# A nanobody against a dinitrogenase iron-molybdenum cofactor biosynthesis protein

The target is the dinitrogenase iron-molybdenum cofactor biosynthesis protein of Acidaminococcus fermentans.

Target sequence: MKLAVTYDPKNGEIFQHFGRTEYFKVYDLADGKVQKAEVCSTQGQGHGALVGVLRQLGAEAVICGGIGGGAQEGLKKAGIAFYGGCSGQADQAVEDFLADKLQYQEDIQCDHHGEHHHGECHH

Starting nanobody (both chains are numbered sequentially, with no antibody scheme): EVQLVESGGGLVQPGGSLRLSCAASGFTFRYFDMSWVRQAPGKGLEWIGRIRRNGKTNYNPSLESLVTISRDNSKNTLYLQMNSLRAEDTATYYCAREIYDSSSGFDPGSYYWGQGTTVTVSS

The predicted pose of the binder on its target:
């Protein structure tokens, strides 16, 4: 399985803005372990193109921080699972995923929770 | 290409038992949470339960005593065991792969869907 993380190579942390990430760290998972990991550039592509980058990388899932509704819909259409609202070290988040204890925001379909003036989830 | 193919549906008498299977392909099955969902004729979708990649289960409280979800990662197969079936359990039963975890319960957009198998409970 290939699991991608939005990645800040300066500190090894999960990059918090999905649409602005300049890198993914892509982990090859097998036998309950990380077999290898590789830092991949998005090559300056942003927002609507990032789902395409993940498809080209063969990612089946992505760990990220904040993620907007358009990106969420793109991931759903591509069949790429996503775990949003994550923070901290990317390598640790992947180990937590493998142990089934990754901390993530379970209901992020609306970054718009509590945003009555902007959100599609309310009115 | 992600494929989910349900089988084991058919006609069963009230009080009977039935085991449904879902053959998964086109993704690394062991790393994904899986769900069963049903739709009775003329009704909305009803979430039955899920099984996490670690084997832990969560059930719809109204169905918990009637159903058991299991998985066999070596066969890429999801199972639904149903007991003490009633006429109201007549439905199309769907296997579903979770794209993201929803804390607010059921969201059809959070899943990749199978084709469904029909169960008819009738004398």
């Amino acid at each position: 399985m290939k699991l991608a993380v939005t990645y800040d190579p300066k500190n090894g942390e999960i990059f918090q803005h999905f649409g602005r990430t300049e890198y993914f760290k892509v982990y090859d998972l097998a036998d309950g372990k990380v077999q290898k990991a590789e830092v991949c550039s998005t090559q300056g592509q942003g927002h609507g193109a990032l789902v395409g980058v993940l498809r080209q990388l063969g990612a089946e899932a992505v760990i990220c921080g904040g993620i907007g509704g358009g990106a969420q819909e793109g991931l759903k259409k591509a069949g790429i699972a996503f775990y949003g609202g994550c923070s901290g070290q990317a390598d640790q988040a992947v180990e937590d995923f493998l142990a089934d204890k990754l901390q993530y925001q379970e209901d992020i379909q609306c970054d718009h929770h509590g945003e009555h003036h902007h959100g599609e989830c309310h009115h | 290409e992600v494929q989910l193919v349900e089988s084991g549906g058919g006609l069963v008498q009230p009080g009977g038992s039935l085991r449904l299977s879902c053959a998964a392909s086109g993704f690394t099955f062991r790393y994904f949470d899986m769900s069963w969902v049903r739709q009775a004729p003329g009704k909305g979708l009803e979430w039955i339960g899920r099984i996490r990649r670690n084997g832990k289960t969560n059930y719809n409280p109204s169905l918990e005593s009637l159903v058991t979800i299991s998985r066999d990662n070596s066969k890429n197969t999801l199972y639904l065991q149903m007991n003490s079936l009633r006429a109201e359990d007549t439905a199309t039963y769907y296997c579903a792969r979770e794209i993201y975890d929803s804390s607010s319960g059921f969201d059809p957009g959070s899943y990749y869907w199978g084709q469904g198998t029909t169960v008819t409970v009738s004398s």

Every structure and outcome described here comes from computation, and none has been measured.

## CDR1, CDR3 and the target's strands

The first step changes Tyr31 to Val in CDR1 of the starting nanobody, our initial template. The tyrosine rests against target Met1 and Leu29. The calculation disfavors the substitution, so the template stays. The nanobody sits differently, with Val31 against target Ala81, Tyr83 and Phe97, which suggests that the tyrosine helps set the original orientation.

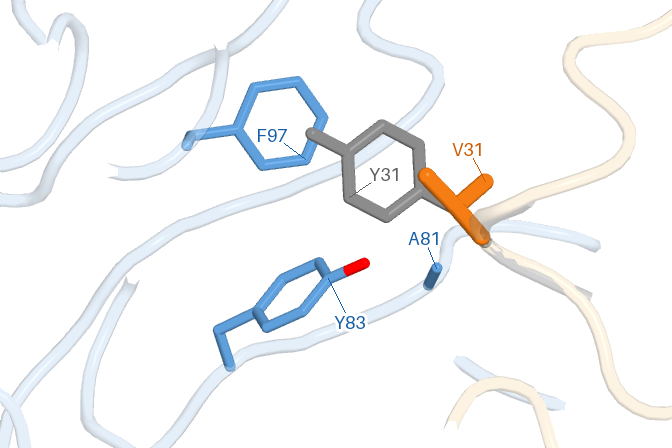
Tyr31 to Val near target Ala81, Tyr83 and Phe97, with the old binder laid onto the new pose (old side chain gray, new one orange, target residues blue). Only one of the repeated predictions is pictured each time, with dashes for its possible hydrogen bonds; only those that persist from model to model count as bonds in the text.

The next step combines Tyr31 to Asn with Tyr100 to Val in CDR3. Tyr31 touches target Met1 and Leu29, while Tyr100 lies against target Lys76 and Phe82. The pair is strongly disfavored, and no reliable complex is predicted. Lost aromatic packing may be responsible, but the two effects cannot be separated.

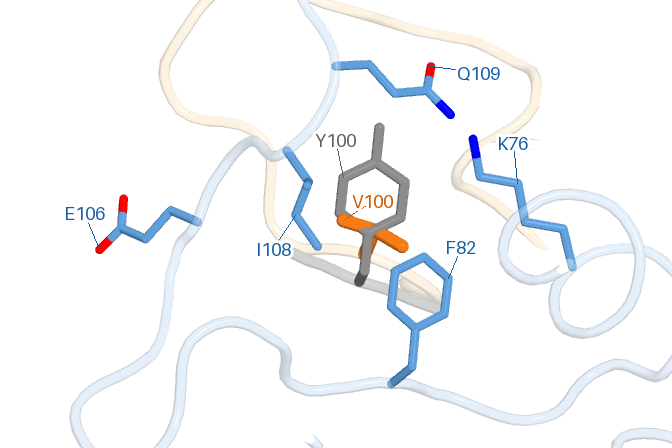
Tyr100 to Val, with target Lys76, Phe82 and Ile108.

Phe32 to Tyr adds a hydroxyl to a binder ring that sits among target Met1, Glu60 and Ala81. This is heavily disfavored, leaving the binder's placement uncertain. The site may lack room for the hydroxyl, or a partner to hydrogen-bond with it.

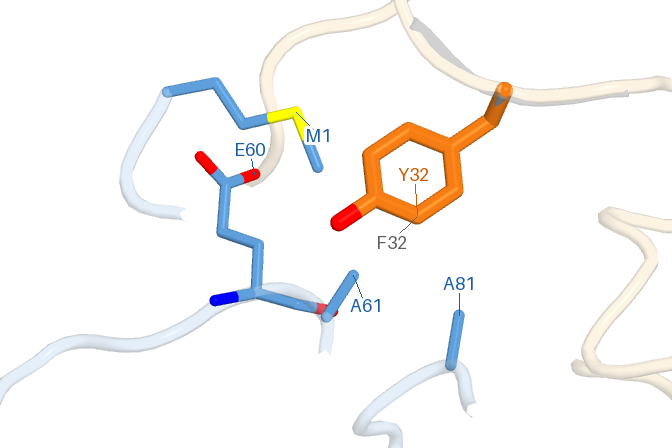
Phe32 to Tyr laid onto the template's pose, with target Met1, Glu60 and Ala81.

Thr28 to Asn and Tyr31 to Gly come together. Both original residues touch target Met1; the threonine also hydrogen-bonds to target Glu60, and the tyrosine reaches target Leu29. The calculation disfavors the pair by a wide margin and settles on no clear arrangement. Removing the ring plausibly hurts, though Asn28 may contribute.

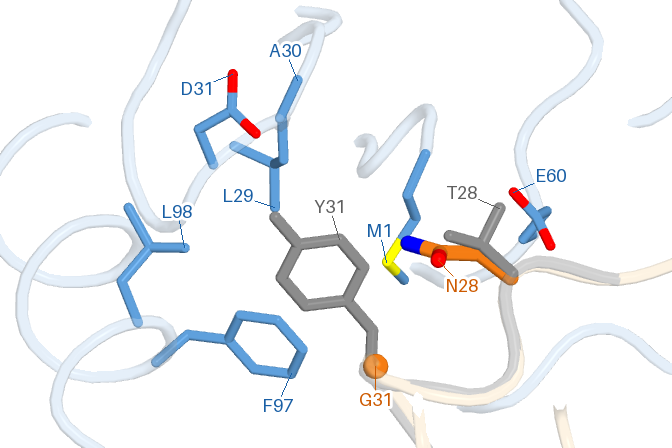
Thr28 to Asn and Tyr31 to Gly on the template's pose, with target Met1, Leu29 and Glu60.

## Charged and nonpolar contacts across the loops

In CDR2, Arg52 to Thr replaces a side chain that forms a salt bridge with target Asp100. The variant is strongly disfavored and cannot be placed with confidence. A short, neutral threonine presumably cannot make up for the lost charge pair.

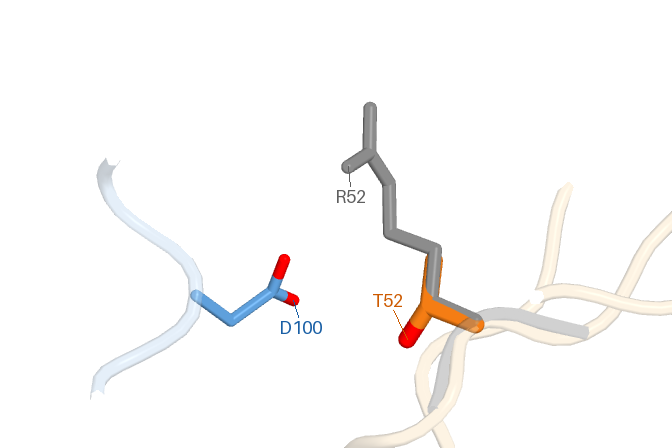
Arg52 to Thr on the template's pose, with target Asp100.

Ile99 to Asp alters a CDR3 residue that nestles against target Lys76 and Phe82 and makes a backbone-to-backbone hydrogen bond with the latter. The calculation sharply disfavors it, yielding no dependable structure. Despite the nearby lysine, this spot probably needs a nonpolar side chain, since burying a charge is costly.

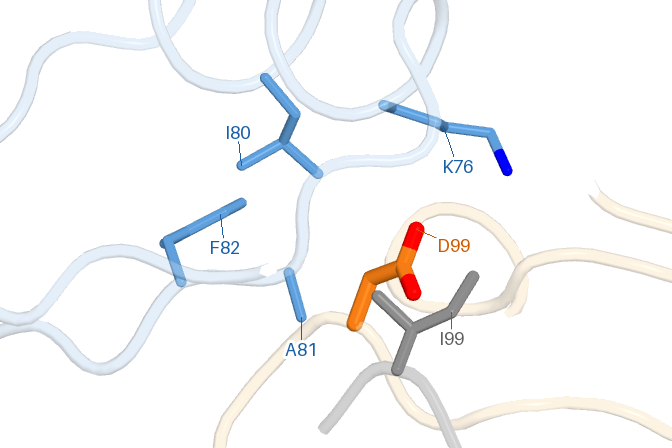
Ile99 to Asp, with target Lys76 and Phe82.

Ile99 to Tyr puts a ring in place of the same contact with target Lys76 and Phe82. It too is strongly disfavored, with the geometry unresolved. Shape seems to matter as well as polarity: a bulky ring could keep the two backbones from pairing.

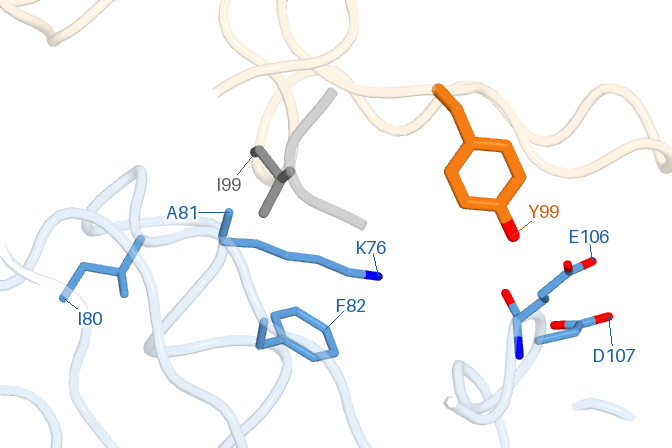
Ile99 to Tyr on the template's pose, with target Lys76, Phe82 and Glu106.

Back in CDR1, Thr28 to Glu replaces the residue that touches target Met1 and hydrogen-bonds to target Glu60 through both side chain and backbone. The substitution is heavily disfavored, and no trustworthy complex emerges. A long acidic side chain might reach too close to Glu60, but there are no modelled contacts to confirm this.

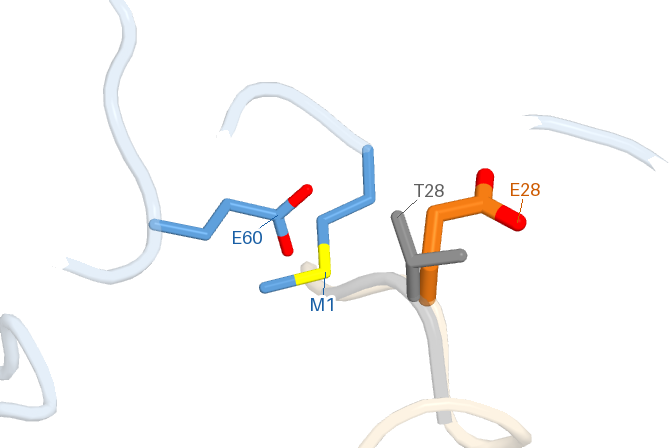
Thr28 to Glu on the template's pose, with target Met1 and Glu60.

Arg52 to Tyr exchanges the salt bridge partner of target Asp100 for a neutral ring. The calculation strongly disfavors this step and leaves the binding mode in doubt. Tyrosine can donate a hydrogen bond, but that is apparently no substitute for arginine's charge and flexibility.

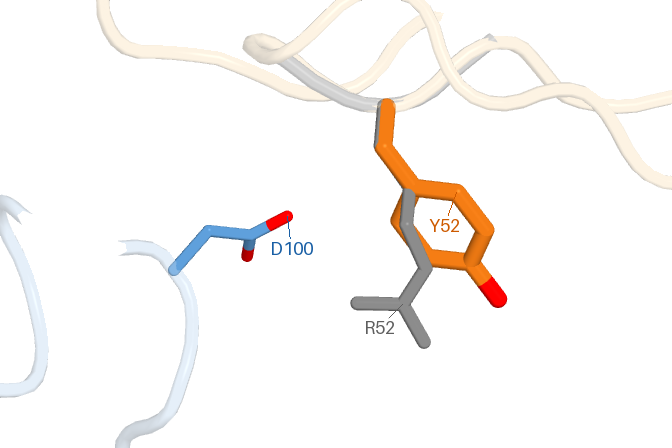
Arg52 to Tyr on the template's pose, with target Asp100.

Tyr31 to Trp enlarges the binder ring that meets target Met1 and Leu29. It is disfavored by a large margin, without a credible placement. Aromatic character alone seems insufficient, so tyrosine's size or hydroxyl may matter.

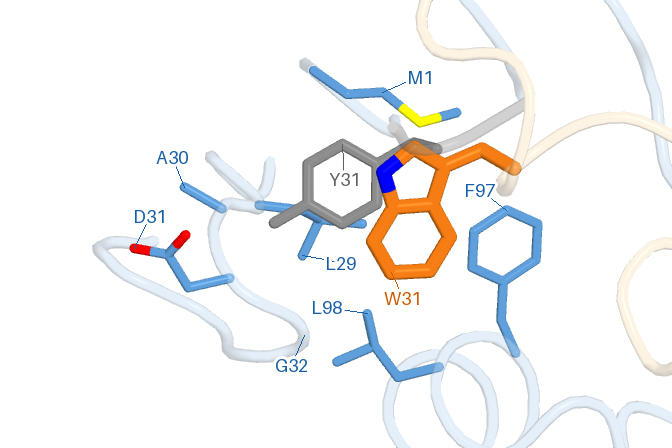
Tyr31 to Trp, with target Met1, Leu29, Phe97 and Leu98.

Arg52 to Trp brings an indole to the binder position that pairs with target Asp100. The variant is strongly disfavored, and its structure is uncertain. Threonine, tyrosine and tryptophan differ widely in size, so the missing positive charge is the likeliest common cause.

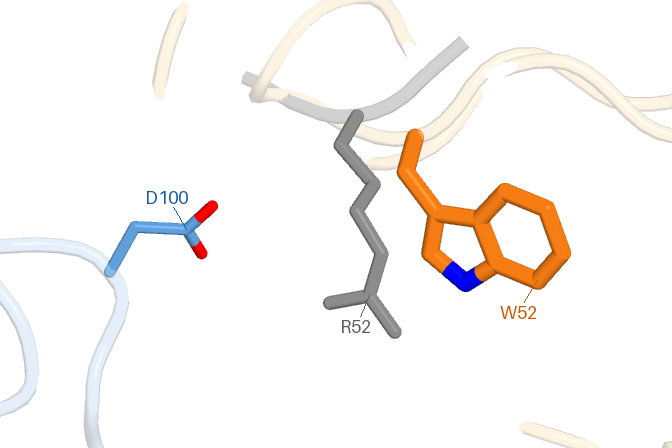
Arg52 to Trp, with target Asp100.

## The target's acidic loop

With the starting design still the template, the next step changes Asp101 to Ser in CDR3. The aspartate hydrogen-bonds to target Tyr104 and lies against both it and the negatively charged target Glu106. The calculation favors the substitution, and the variant becomes the template.

Ser101 keeps the hydrogen bond and the contact with Glu106. Its neighbors gain hydrogen bonds: binder Tyr100 to target Lys76, and binder Ser102 and Ser103 to target Asp107. Relieving the repulsion between like charges probably lets CDR3 settle against this acidic stretch.

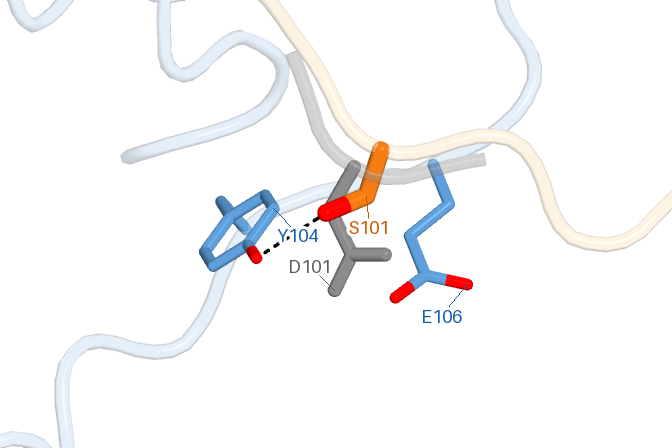
Asp101 to Ser, with target Tyr104 and Glu106.

Asn54 to Gly in CDR2 is paired with Ser103 to Gly in CDR3. The asparagine touches and hydrogen-bonds to target Asp100, while the serine touches target Glu106 and hydrogen-bonds to target Asp107. This step is favored, and both glycines enter the template.

The binder shifts, with the Gly54 backbone bonding to target Asp100 and the Gly103 backbone to target Asp107. Binder Arg52 now also presses against Asp100. Small, flexible glycines may let the loops fit more closely, although neither can be credited alone.

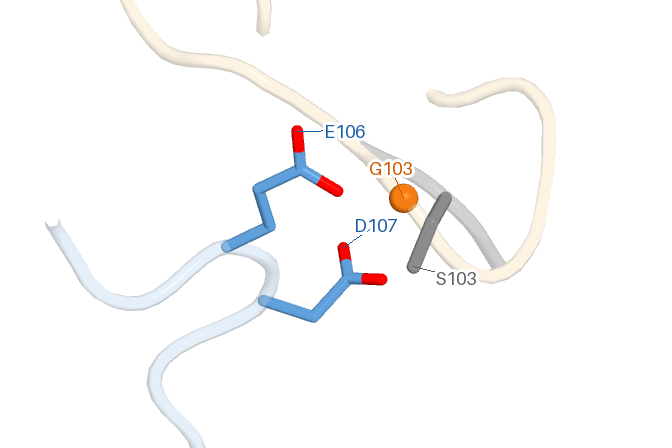
Ser103 to Gly, with target Glu106 and Asp107.

Tyr100 to Gly removes a binder ring that lies against target Lys76 and Phe82 and hydrogen-bonds to the lysine. The calculation is essentially indifferent, and the template keeps its tyrosine. Gly100 only grazes Phe82, and binder Ser101 loses its packing with target Glu106 and a backbone bond to target Asp107. The contacts do not explain why these losses cost so little.

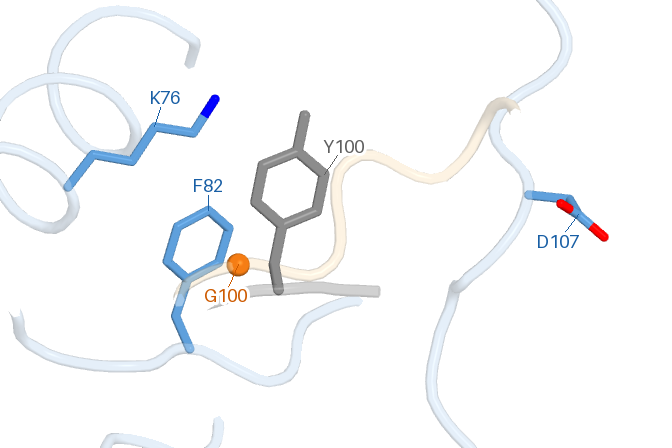
Tyr100 to Gly, with target Lys76, Phe82 and Asp107.

## Around target Met1

Thr28 to Asp revisits the binder residue that contacts target Met1 and hydrogen-bonds to target Glu60. The substitution is favored by the calculation and joins the template. Asp28 still touches Met1 but gives up the bonds to Glu60, while binder Ser101 loses packing with target Tyr104 and its backbone bond to target Asp107.

These contacts do not account for the gain. Aspartate is shorter than the glutamate tried earlier, but the template has also changed, so length is only one possible reason for their opposite outcomes.

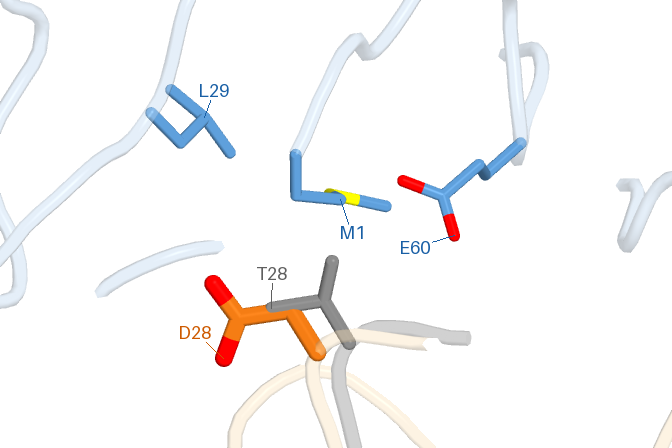
Thr28 to Asp, with target Met1, Leu29 and Glu60.

Asp28 to Tyr and Ser101 to His follow together. The aspartate touches target Met1, and the serine touches and hydrogen-bonds to target Glu106. The result is about level with the template, which is retained. Tyr28 contacts both Met1 and target Glu60, and His101 stays against Glu106 without the hydrogen bond. Each substitution may be neutral, or their effects may cancel.

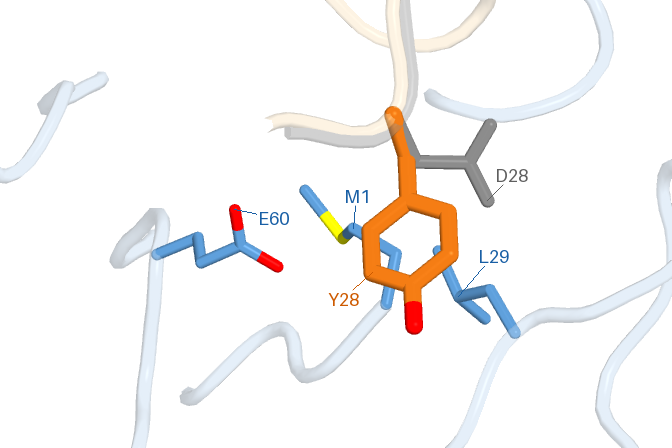
Asp28 to Tyr, with target Met1, Leu29 and Glu60.

Another step joins Tyr31 to Trp with Gly55 to Asn. In this template, Tyr31 sits among target Met1, Leu29, Phe97 and Leu98 and hydrogen-bonds to the backbone of target Asp31 and Gly32. Binder Gly55 just brushes target Asp100. The calculation strongly disfavors the pair and offers no convincing complex. Tryptophan is the likely cause, given its earlier result alone, but Asn55 is not tested separately.

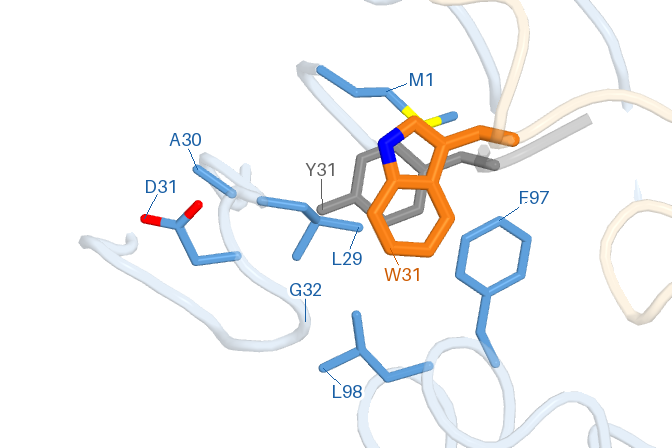
Tyr31 to Trp, with target Met1, Leu29, Asp31, Gly32, Phe97 and Leu98.

## The whole interface

The best design carries Thr28 to Asp, Asn54 to Gly, Asp101 to Ser and Ser103 to Gly. It is strongly favored over the start, and its interface is predicted with confidence.

Final sequence: EVQLVESGGGLVQPGGSLRLSCAASGFDFRYFDMSWVRQAPGKGLEWIGRIRRGGKTNYNPSLESLVTISRDNSKNTLYLQMNSLRAEDTATYYCAREIYSSGSGFDPGSYYWGQGTTVTVSS

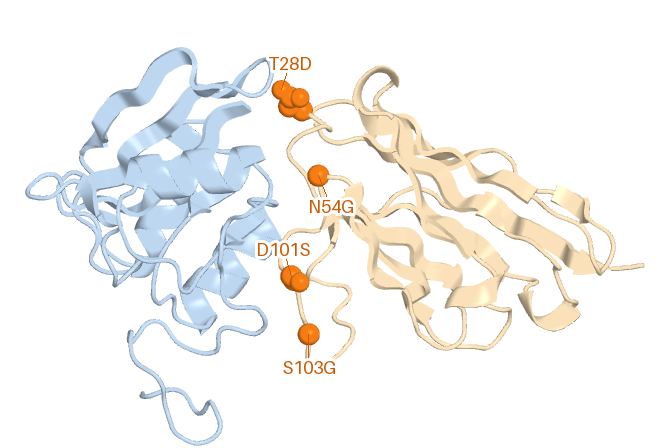
The final complex, with the target pale blue, the binder pale orange and side chains that differ from the start as orange spheres.

The predictions favor a binder that meets the target's strands with closely fitted side chains: Tyr31 and Phe32 around target Met1, and the branched, nonpolar Ile99 against target Lys76 and Phe82. They also favor arginine at binder position 52, which joins binder Arg53 in forming salt bridges to target Asp100. Every variant that alters position 31, 32, 52 or 99 is disfavored.

Along the target's acidic loop, the preference is for small, uncharged binder residues that can still hydrogen-bond: serine at 101 and, tested as a pair, glycines at 54 and 103. The ring of binder Tyr100 appears dispensable, and aspartate is favored over threonine at 28. The binder choices to avoid, according to these predictions, are a negative charge at 101, a neutral residue at 52, a charge or large ring at 99, a hydroxyl on the ring at 32, a smaller or larger side chain at 31 and, at least in the starting design, glutamate at 28.